# Side-chain replacements in a nanobody against a DRBM domain-containing protein

The target is a DRBM domain-containing protein from Pentapetalae.

Target sequence: MFKSNLQNFCQSKSWLLPKYSTTKEGYDHCPLFKASVIVNGATYNTPYFSKSSKDAQNLVAELALEHLTEWRMFG

Starting nanobody (VHH), numbered sequentially like the target: QVQLVEYGGGSVQAGGYLRLSCVASGSISSLYGTGWYRQAPGKERELVASIMSNGFTMYADSVKGRFTISRDNAKNTVYLQMNSLKPEDTAVYYCAAAARRGARTLYWGQGTQVTVSS

All structures and binding outcomes described here come from computational prediction, not from experiment.

## Step 1: p.Asn54Ser

Asn54, in the binder's CDR2, lies lightly against target Pro47 and Leu63. Replacing it with serine is predicted to weaken binding, so the starting sequence remains the working design. Ser54 grazes only Pro47, and binder Arg101 loses its salt bridge to target Glu70. Serine may be too short to reach Leu63.

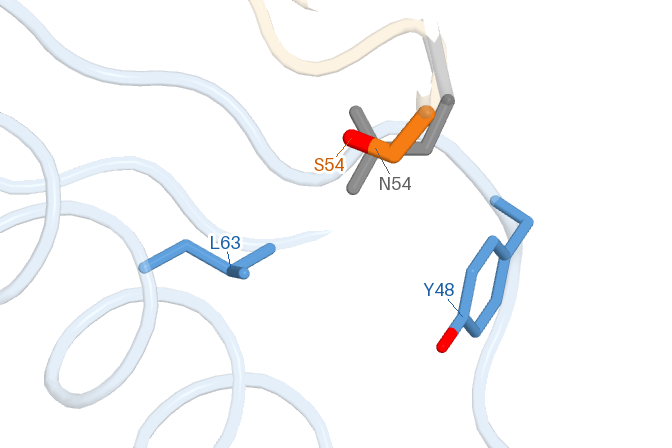
Close-up of p.Asn54Ser near target Tyr48 and Leu63, with the old side chain in gray, the new one in orange and target residues in blue. Only one of the repeated predictions is pictured each time, with dashes for its possible hydrogen bonds; some don't hold up in repeat predictions, and the text doesn't count them.

## Step 2: p.Tyr59Ser

Binder Tyr59, in CDR2, forms a backbone-to-backbone hydrogen bond with Thr43 in a target strand. The serine variant scores below the working design and is dropped. The hydrogen bond survives, so the contacts do not explain the result. The aromatic ring may help support the binder's own strand.

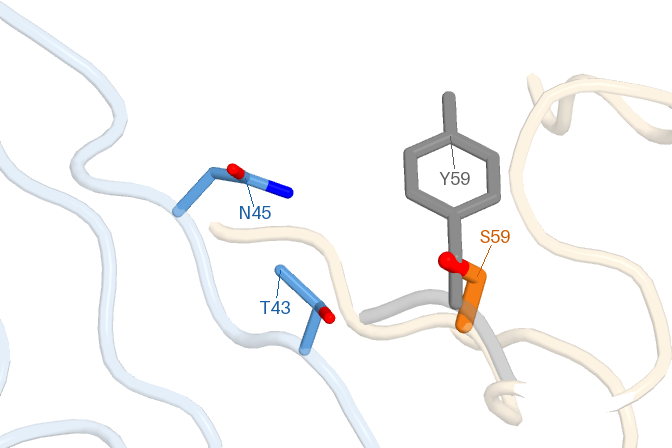
The p.Tyr59Ser replacement beside target Thr43 and Asn45.

## Step 3: p.Phe56Val

Phe56 of CDR2 nestles between the target's strand (Tyr44, Asn45) and helix (Leu63, Ala64, His67). Valine here is expected to reduce affinity and is not kept. It reaches only Leu63, and binder Asp61 loses contact with target Ala42. A side chain that branches right beside the backbone may fit this groove awkwardly.

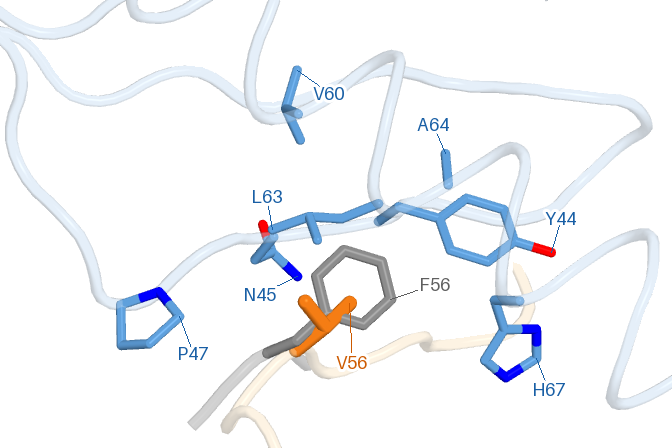
The p.Phe56Val replacement among target Tyr44, Asn45, Leu63, Ala64 and His67.

## Step 4: p.Phe56Gly

Glycine removes the same binder ring from the groove between target Tyr44 and Leu63 altogether. The replacement is predicted to be neutral, and Phe56 stays. Gly56 only brushes target Asn45, Pro47 and Leu63, and the Asp61 contact with target Ala42 again disappears. Lost bulk alone therefore cannot explain the valine result. Glycine's backbone freedom may offset the missing contacts.

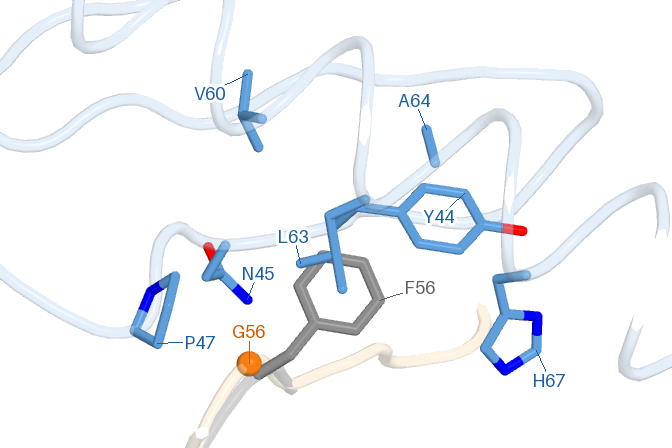
The p.Phe56Gly replacement with target Tyr44, Asn45, Pro47, Leu63 and His67.

## Step 5: p.Ala103Ser

Ala103, in the binder's CDR3, has no persistent contact with the target. With serine the design scores about the same, and the replacement is not adopted. Ser103 likewise finds no partner. The salt bridge from binder Arg101 to target Glu70 is lost, which suggests that this bridge is dispensable.

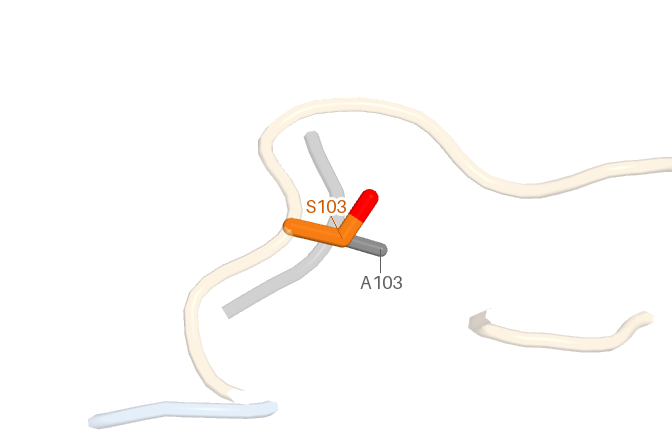
The p.Ala103Ser replacement, with no target residue near enough to be drawn.

## Step 6: p.Thr34Val

Thr34 of CDR1 also lacks a stable target contact, and valine exchanges its hydroxyl for a methyl group. This is predicted to strengthen binding, and the variant becomes the working design. Val34 just reaches Trp71, in the loop following the target helix. So light a contact is an incomplete explanation, but a nonpolar group may better suit the surroundings of the indole ring or the binder's own interior.

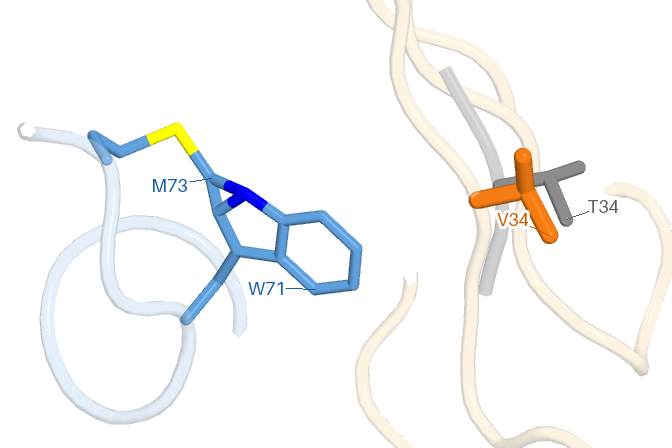
The p.Thr34Val replacement near target Trp71 and Met73.

## Step 7: p.Met58Val

Met58 of CDR2 rests against Ala42 and Tyr44 on the target strand and His67 on the helix. The valine variant is far inferior by the score and is discarded. Val58 keeps Tyr44 and His67 but loses Ala42. The site appears to need methionine's length and flexibility.

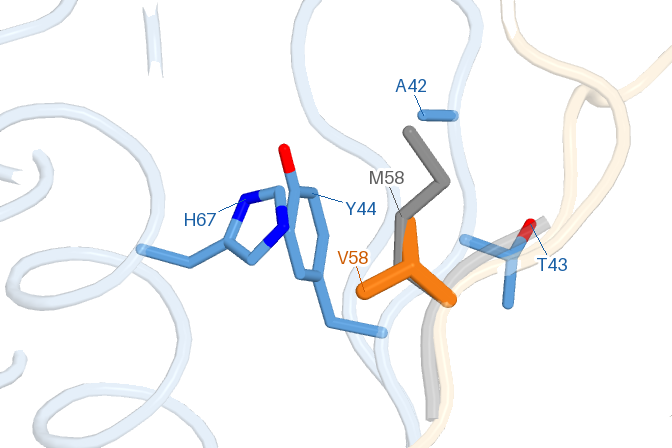
The p.Met58Val replacement with target Ala42, Thr43, Tyr44 and His67.

## Step 8: p.Phe56Leu

Leucine takes the place of the binder ring that touches target Tyr44, Asn45, Leu63, Ala64 and His67. The replacement is expected to enhance affinity and joins Val34 in the working design.

Leu56 retains Tyr44, Leu63 and His67. Binder Tyr32 gains contact with target Glu70, and binder Leu106 with target Trp71, although Asp61 loses target Ala42. Leucine branches farther from the backbone than valine and is smaller than phenylalanine, so it may span the groove while letting the rest of the binder settle closer.

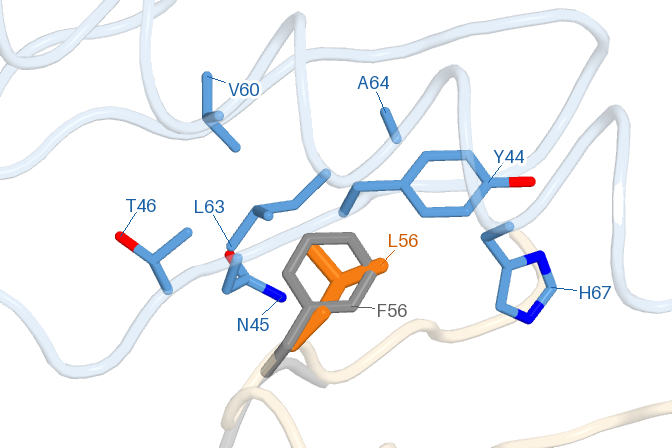
The p.Phe56Leu replacement among target Tyr44, Leu63, Ala64 and His67.

## Step 9: p.Met58Trp

Tryptophan puts a large, rigid ring where binder Met58 meets target Ala42, Tyr44 and His67. This is predicted to be strongly deleterious, and methionine is retained. The variant cannot be placed reliably on the target, so its contacts are unknown. The indole is plausibly too bulky for the site.

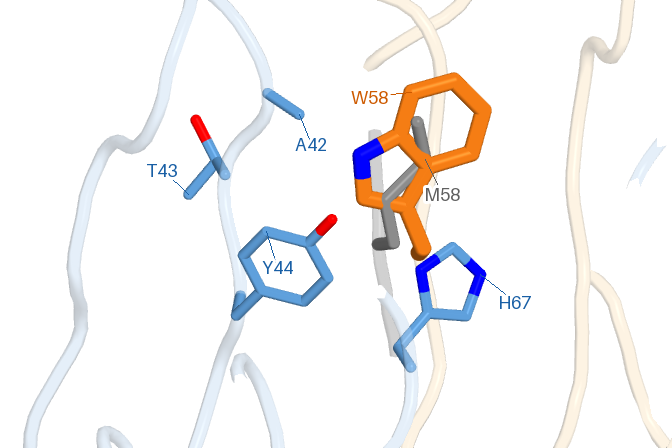
The p.Met58Trp replacement with target Ala42, Thr43, Tyr44 and His67.

## Step 10: p.Ala98Arg

Ala98 of CDR3 presents its methyl group to target Trp71. The arginine variant scores above the working design and succeeds it, carrying Val34 and Leu56 along.

Arg98 lies against target Glu70 and Trp71, forming a salt bridge with Glu70 and a hydrogen bond to its backbone, while binder Arg101 gives up that glutamate. In the framework, Tyr37 trades a hydrogen bond to target Trp71 for packing against it and bonds to the backbone of target Arg72. Binder Arg45 gains a backbone hydrogen bond with target Gly75. Arginine probably suits the site because its aliphatic stem can cover the indole while its charged tip meets the acidic end of the helix.

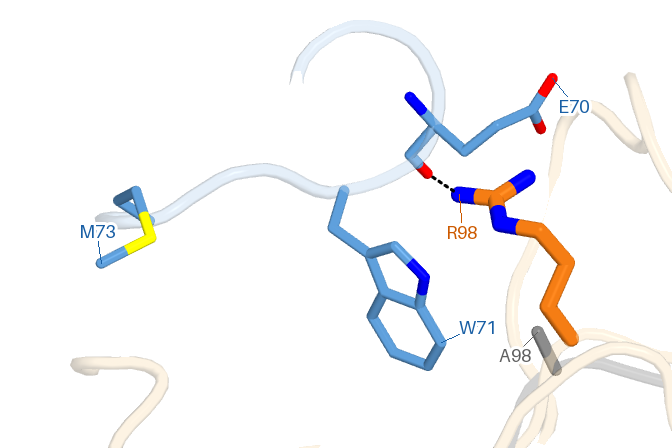
The p.Ala98Arg replacement with target Glu70, Trp71 and Met73.

## Step 11: p.Gly35Asn

Gly35 of CDR1 makes only glancing contact with target Trp71. Asparagine here is predicted to weaken binding severely and is rejected.

Asn35 presses against Trp71, and the binder gains contacts from Ser50, Thr57 and Arg101 to target His67, Asn45 and Glu70, respectively. However, binder Tyr37 loses its hold on target Trp71 and Arg72, and Arg45 its bond to target Gly75. The added side chain probably intrudes on the tryptophan's space and shifts the target's terminal loop.

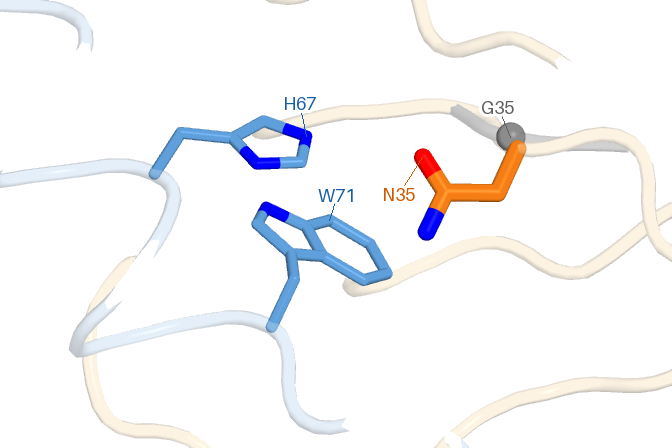
The p.Gly35Asn replacement beside target His67 and Trp71.

## Step 12: p.Met58Ala

In the working design, binder Met58 now touches target Met73 as well as Ala42, Tyr44 and His67. Shortening it to alanine is expected to reduce affinity sharply, so Met58 stays.

Ala58 reaches only Tyr44 and His67. Binder Leu47 loses target Trp71 and Arg98 loses its packing and salt bridge with target Glu70, although Asp61 gains a hydrogen bond to target Thr43. With valine and tryptophan also scoring far lower, the site seems to require a long, slender side chain.

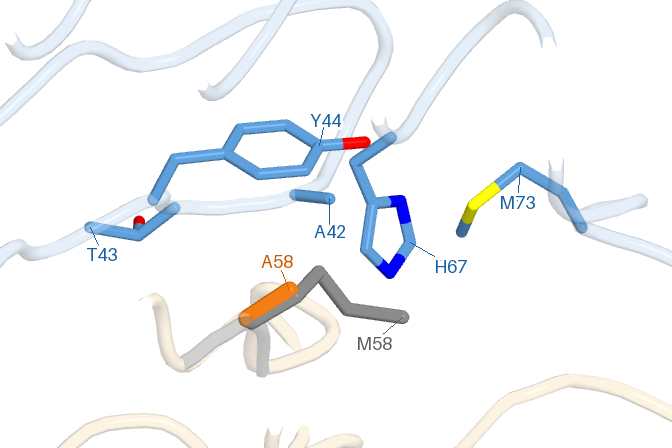
The p.Met58Ala replacement with target Ala42, Tyr44, His67 and Met73.

## Step 13: p.Gly55Leu

Gly55 of CDR2 skims target Asn45, Pro47 and Tyr48. Leucine is predicted to leave binding essentially unchanged and is not carried forward. It settles against Pro47, but this loop contact may be too peripheral to add much.

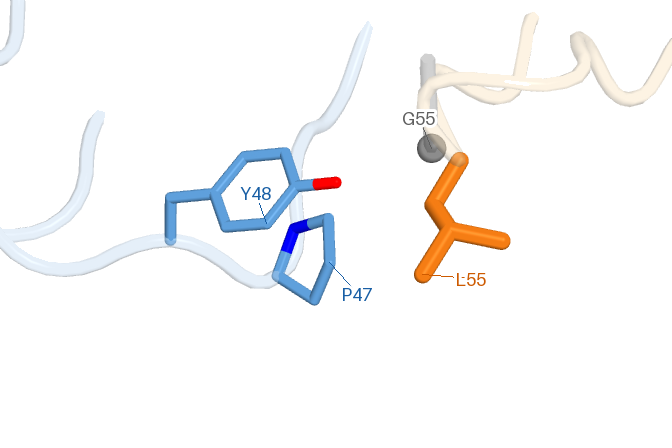
The p.Gly55Leu replacement near target Pro47 and Tyr48.

## Step 14: p.Tyr32Thr

Tyr32 of CDR1 hydrogen-bonds to target Glu66 and lies along both Glu66 and Glu70. The threonine variant scores level with the working design, which keeps tyrosine. Thr32 makes no lasting target contact, and binder Arg101 no longer rests against Glu66. These interactions may contribute little because water competes well for exposed polar groups.

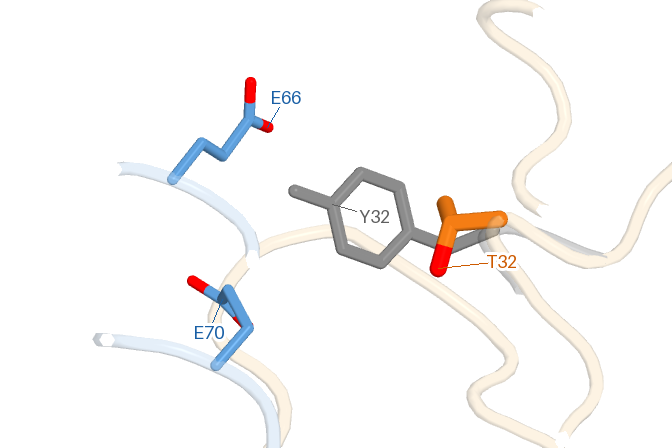
The p.Tyr32Thr replacement opposite target Glu66 and Glu70.

## Step 15: p.Tyr32His

Histidine offers a smaller ring in place of the binder tyrosine that contacts target Glu66 and Glu70. It is predicted to be neutral, and Tyr32 remains. His32 touches and hydrogen-bonds to Glu70, while binder Arg98 loses its salt bridge and Gly102 its backbone hydrogen bond to that residue. Binder Arg101 also loses packing against Glu66. The glutamates appear to accept different partners, so the Arg98 salt bridge may be only part of that arginine's value.

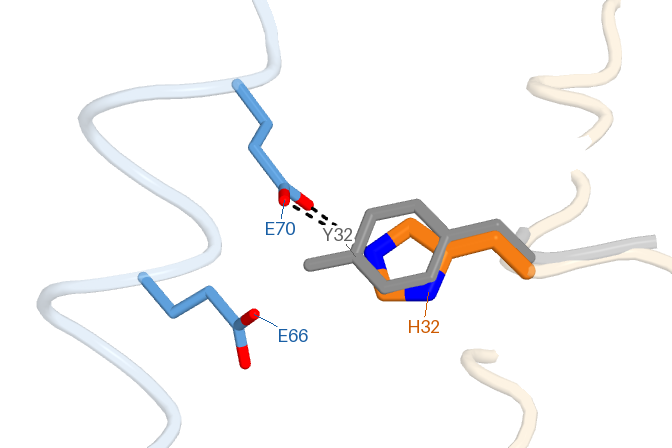
The p.Tyr32His replacement opposite target Glu66 and Glu70.

## Step 16: p.Leu106Thr

Leu106 of CDR3 lies against target Trp71. The threonine variant is inferior by the score and is set aside. Thr106 contacts target Phe74 instead, and framework residues Tyr37, Arg45 and Glu46 lose interactions with target Arg72, Gly75 and Phe74, respectively. A shorter, more polar side chain probably supports the tryptophan less well, loosening the loop beyond it.

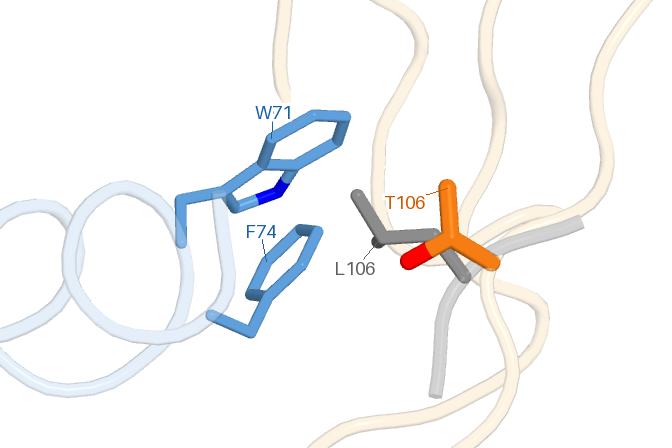
The p.Leu106Thr replacement with target Trp71 and Phe74.

## Step 17: p.Asn54Met

Binder Asn54 now rests against target Leu63 and takes part in a backbone hydrogen bond with target Tyr48. Methionine is expected to have little effect on affinity, and the working design is unchanged. Met54 keeps Leu63 but loses the Tyr48 bond, while binder Thr57 gains a hydrogen bond to target Asn45. Together with the earlier serine result, this suggests that reaching Leu63 matters more than polarity.

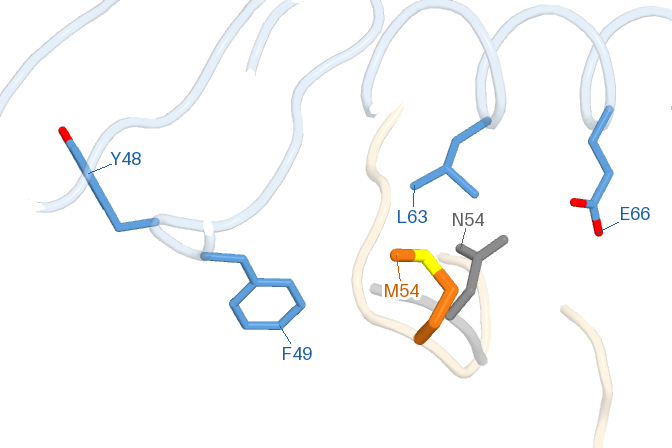
The p.Asn54Met replacement near target Tyr48, Phe49, Leu63 and Glu66.

## Step 18: p.Ala96Gly

Ala96, at the base of CDR3, has only marginal contact with target Trp71. Glycine is predicted to be deleterious and is not kept. The marginal contact persists, and binder Thr57 and Arg101 even gain a hydrogen bond to target Asn45 and a salt bridge to target Glu70, respectively. The contacts thus do not account for the result, though glycine may make the base of the loop too flexible.

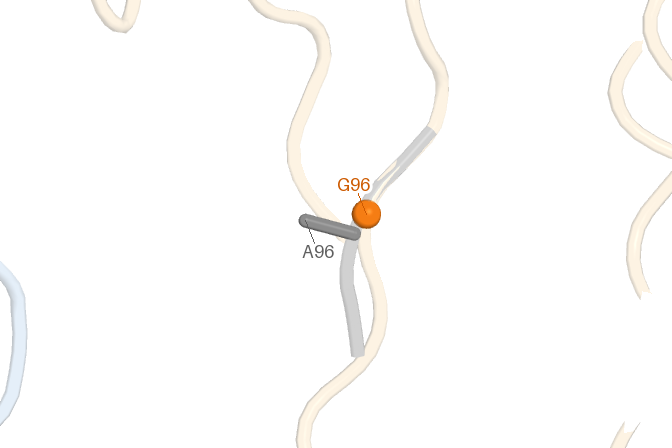
The p.Ala96Gly replacement, with no target residue within drawing range.

## The final design

The best design combines p.Thr34Val, p.Phe56Leu and p.Ala98Arg. It scores far above the starting nanobody, and its interface is predicted with confidence.

Final sequence: QVQLVEYGGGSVQAGGYLRLSCVASGSISSLYGVGWYRQAPGKERELVASIMSNGLTMYADSVKGRFTISRDNAKNTVYLQMNSLKPEDTAVYYCAARARRGARTLYWGQGTQVTVSS

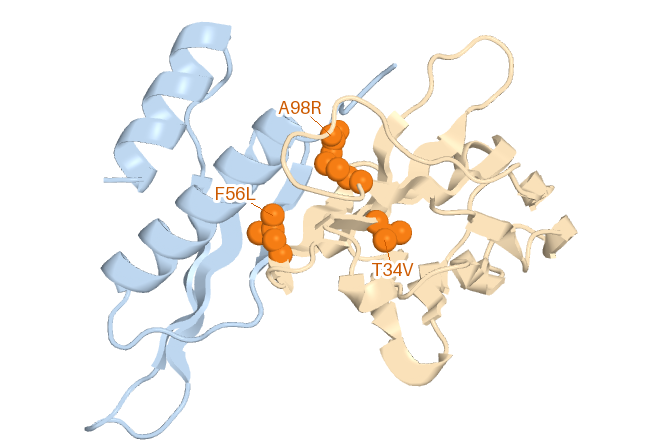
The final complex, with the target in pale blue, the binder in pale orange and the side chains that differ from the start as orange spheres.

## What this target wants from a binder

The predictions favor a CDR2 that pairs with the target strand, through backbone bonds from binder Thr57 and Tyr59 to target Asn45 and Thr43, and fills the groove between strand and helix. Binder position 58 is especially demanding: methionine is far preferred to alanine, valine or tryptophan. Position 56 does best with leucine and worst with valine. Position 54 appears to need enough length to reach target Leu63, and position 59 favors tyrosine over serine.

The other anchor is target Trp71 and the loop after it, held by CDR3 and by framework residues including Tyr37, Arg45 and Leu47. Here the predictions favor nonpolar Val34 and Leu106, the space left by Gly35, and a long, basic Arg98 that reaches both Trp71 and target Glu70. Crowding position 35, shortening Leu106 to threonine and removing the methyl group of Ala96 are all disfavored.

Binder positions 32, 55 and 103 tolerate the replacements tried. Additional polar contacts are no guarantee of better predicted binding, especially when they come at the expense of the fit around Met58 or target Trp71.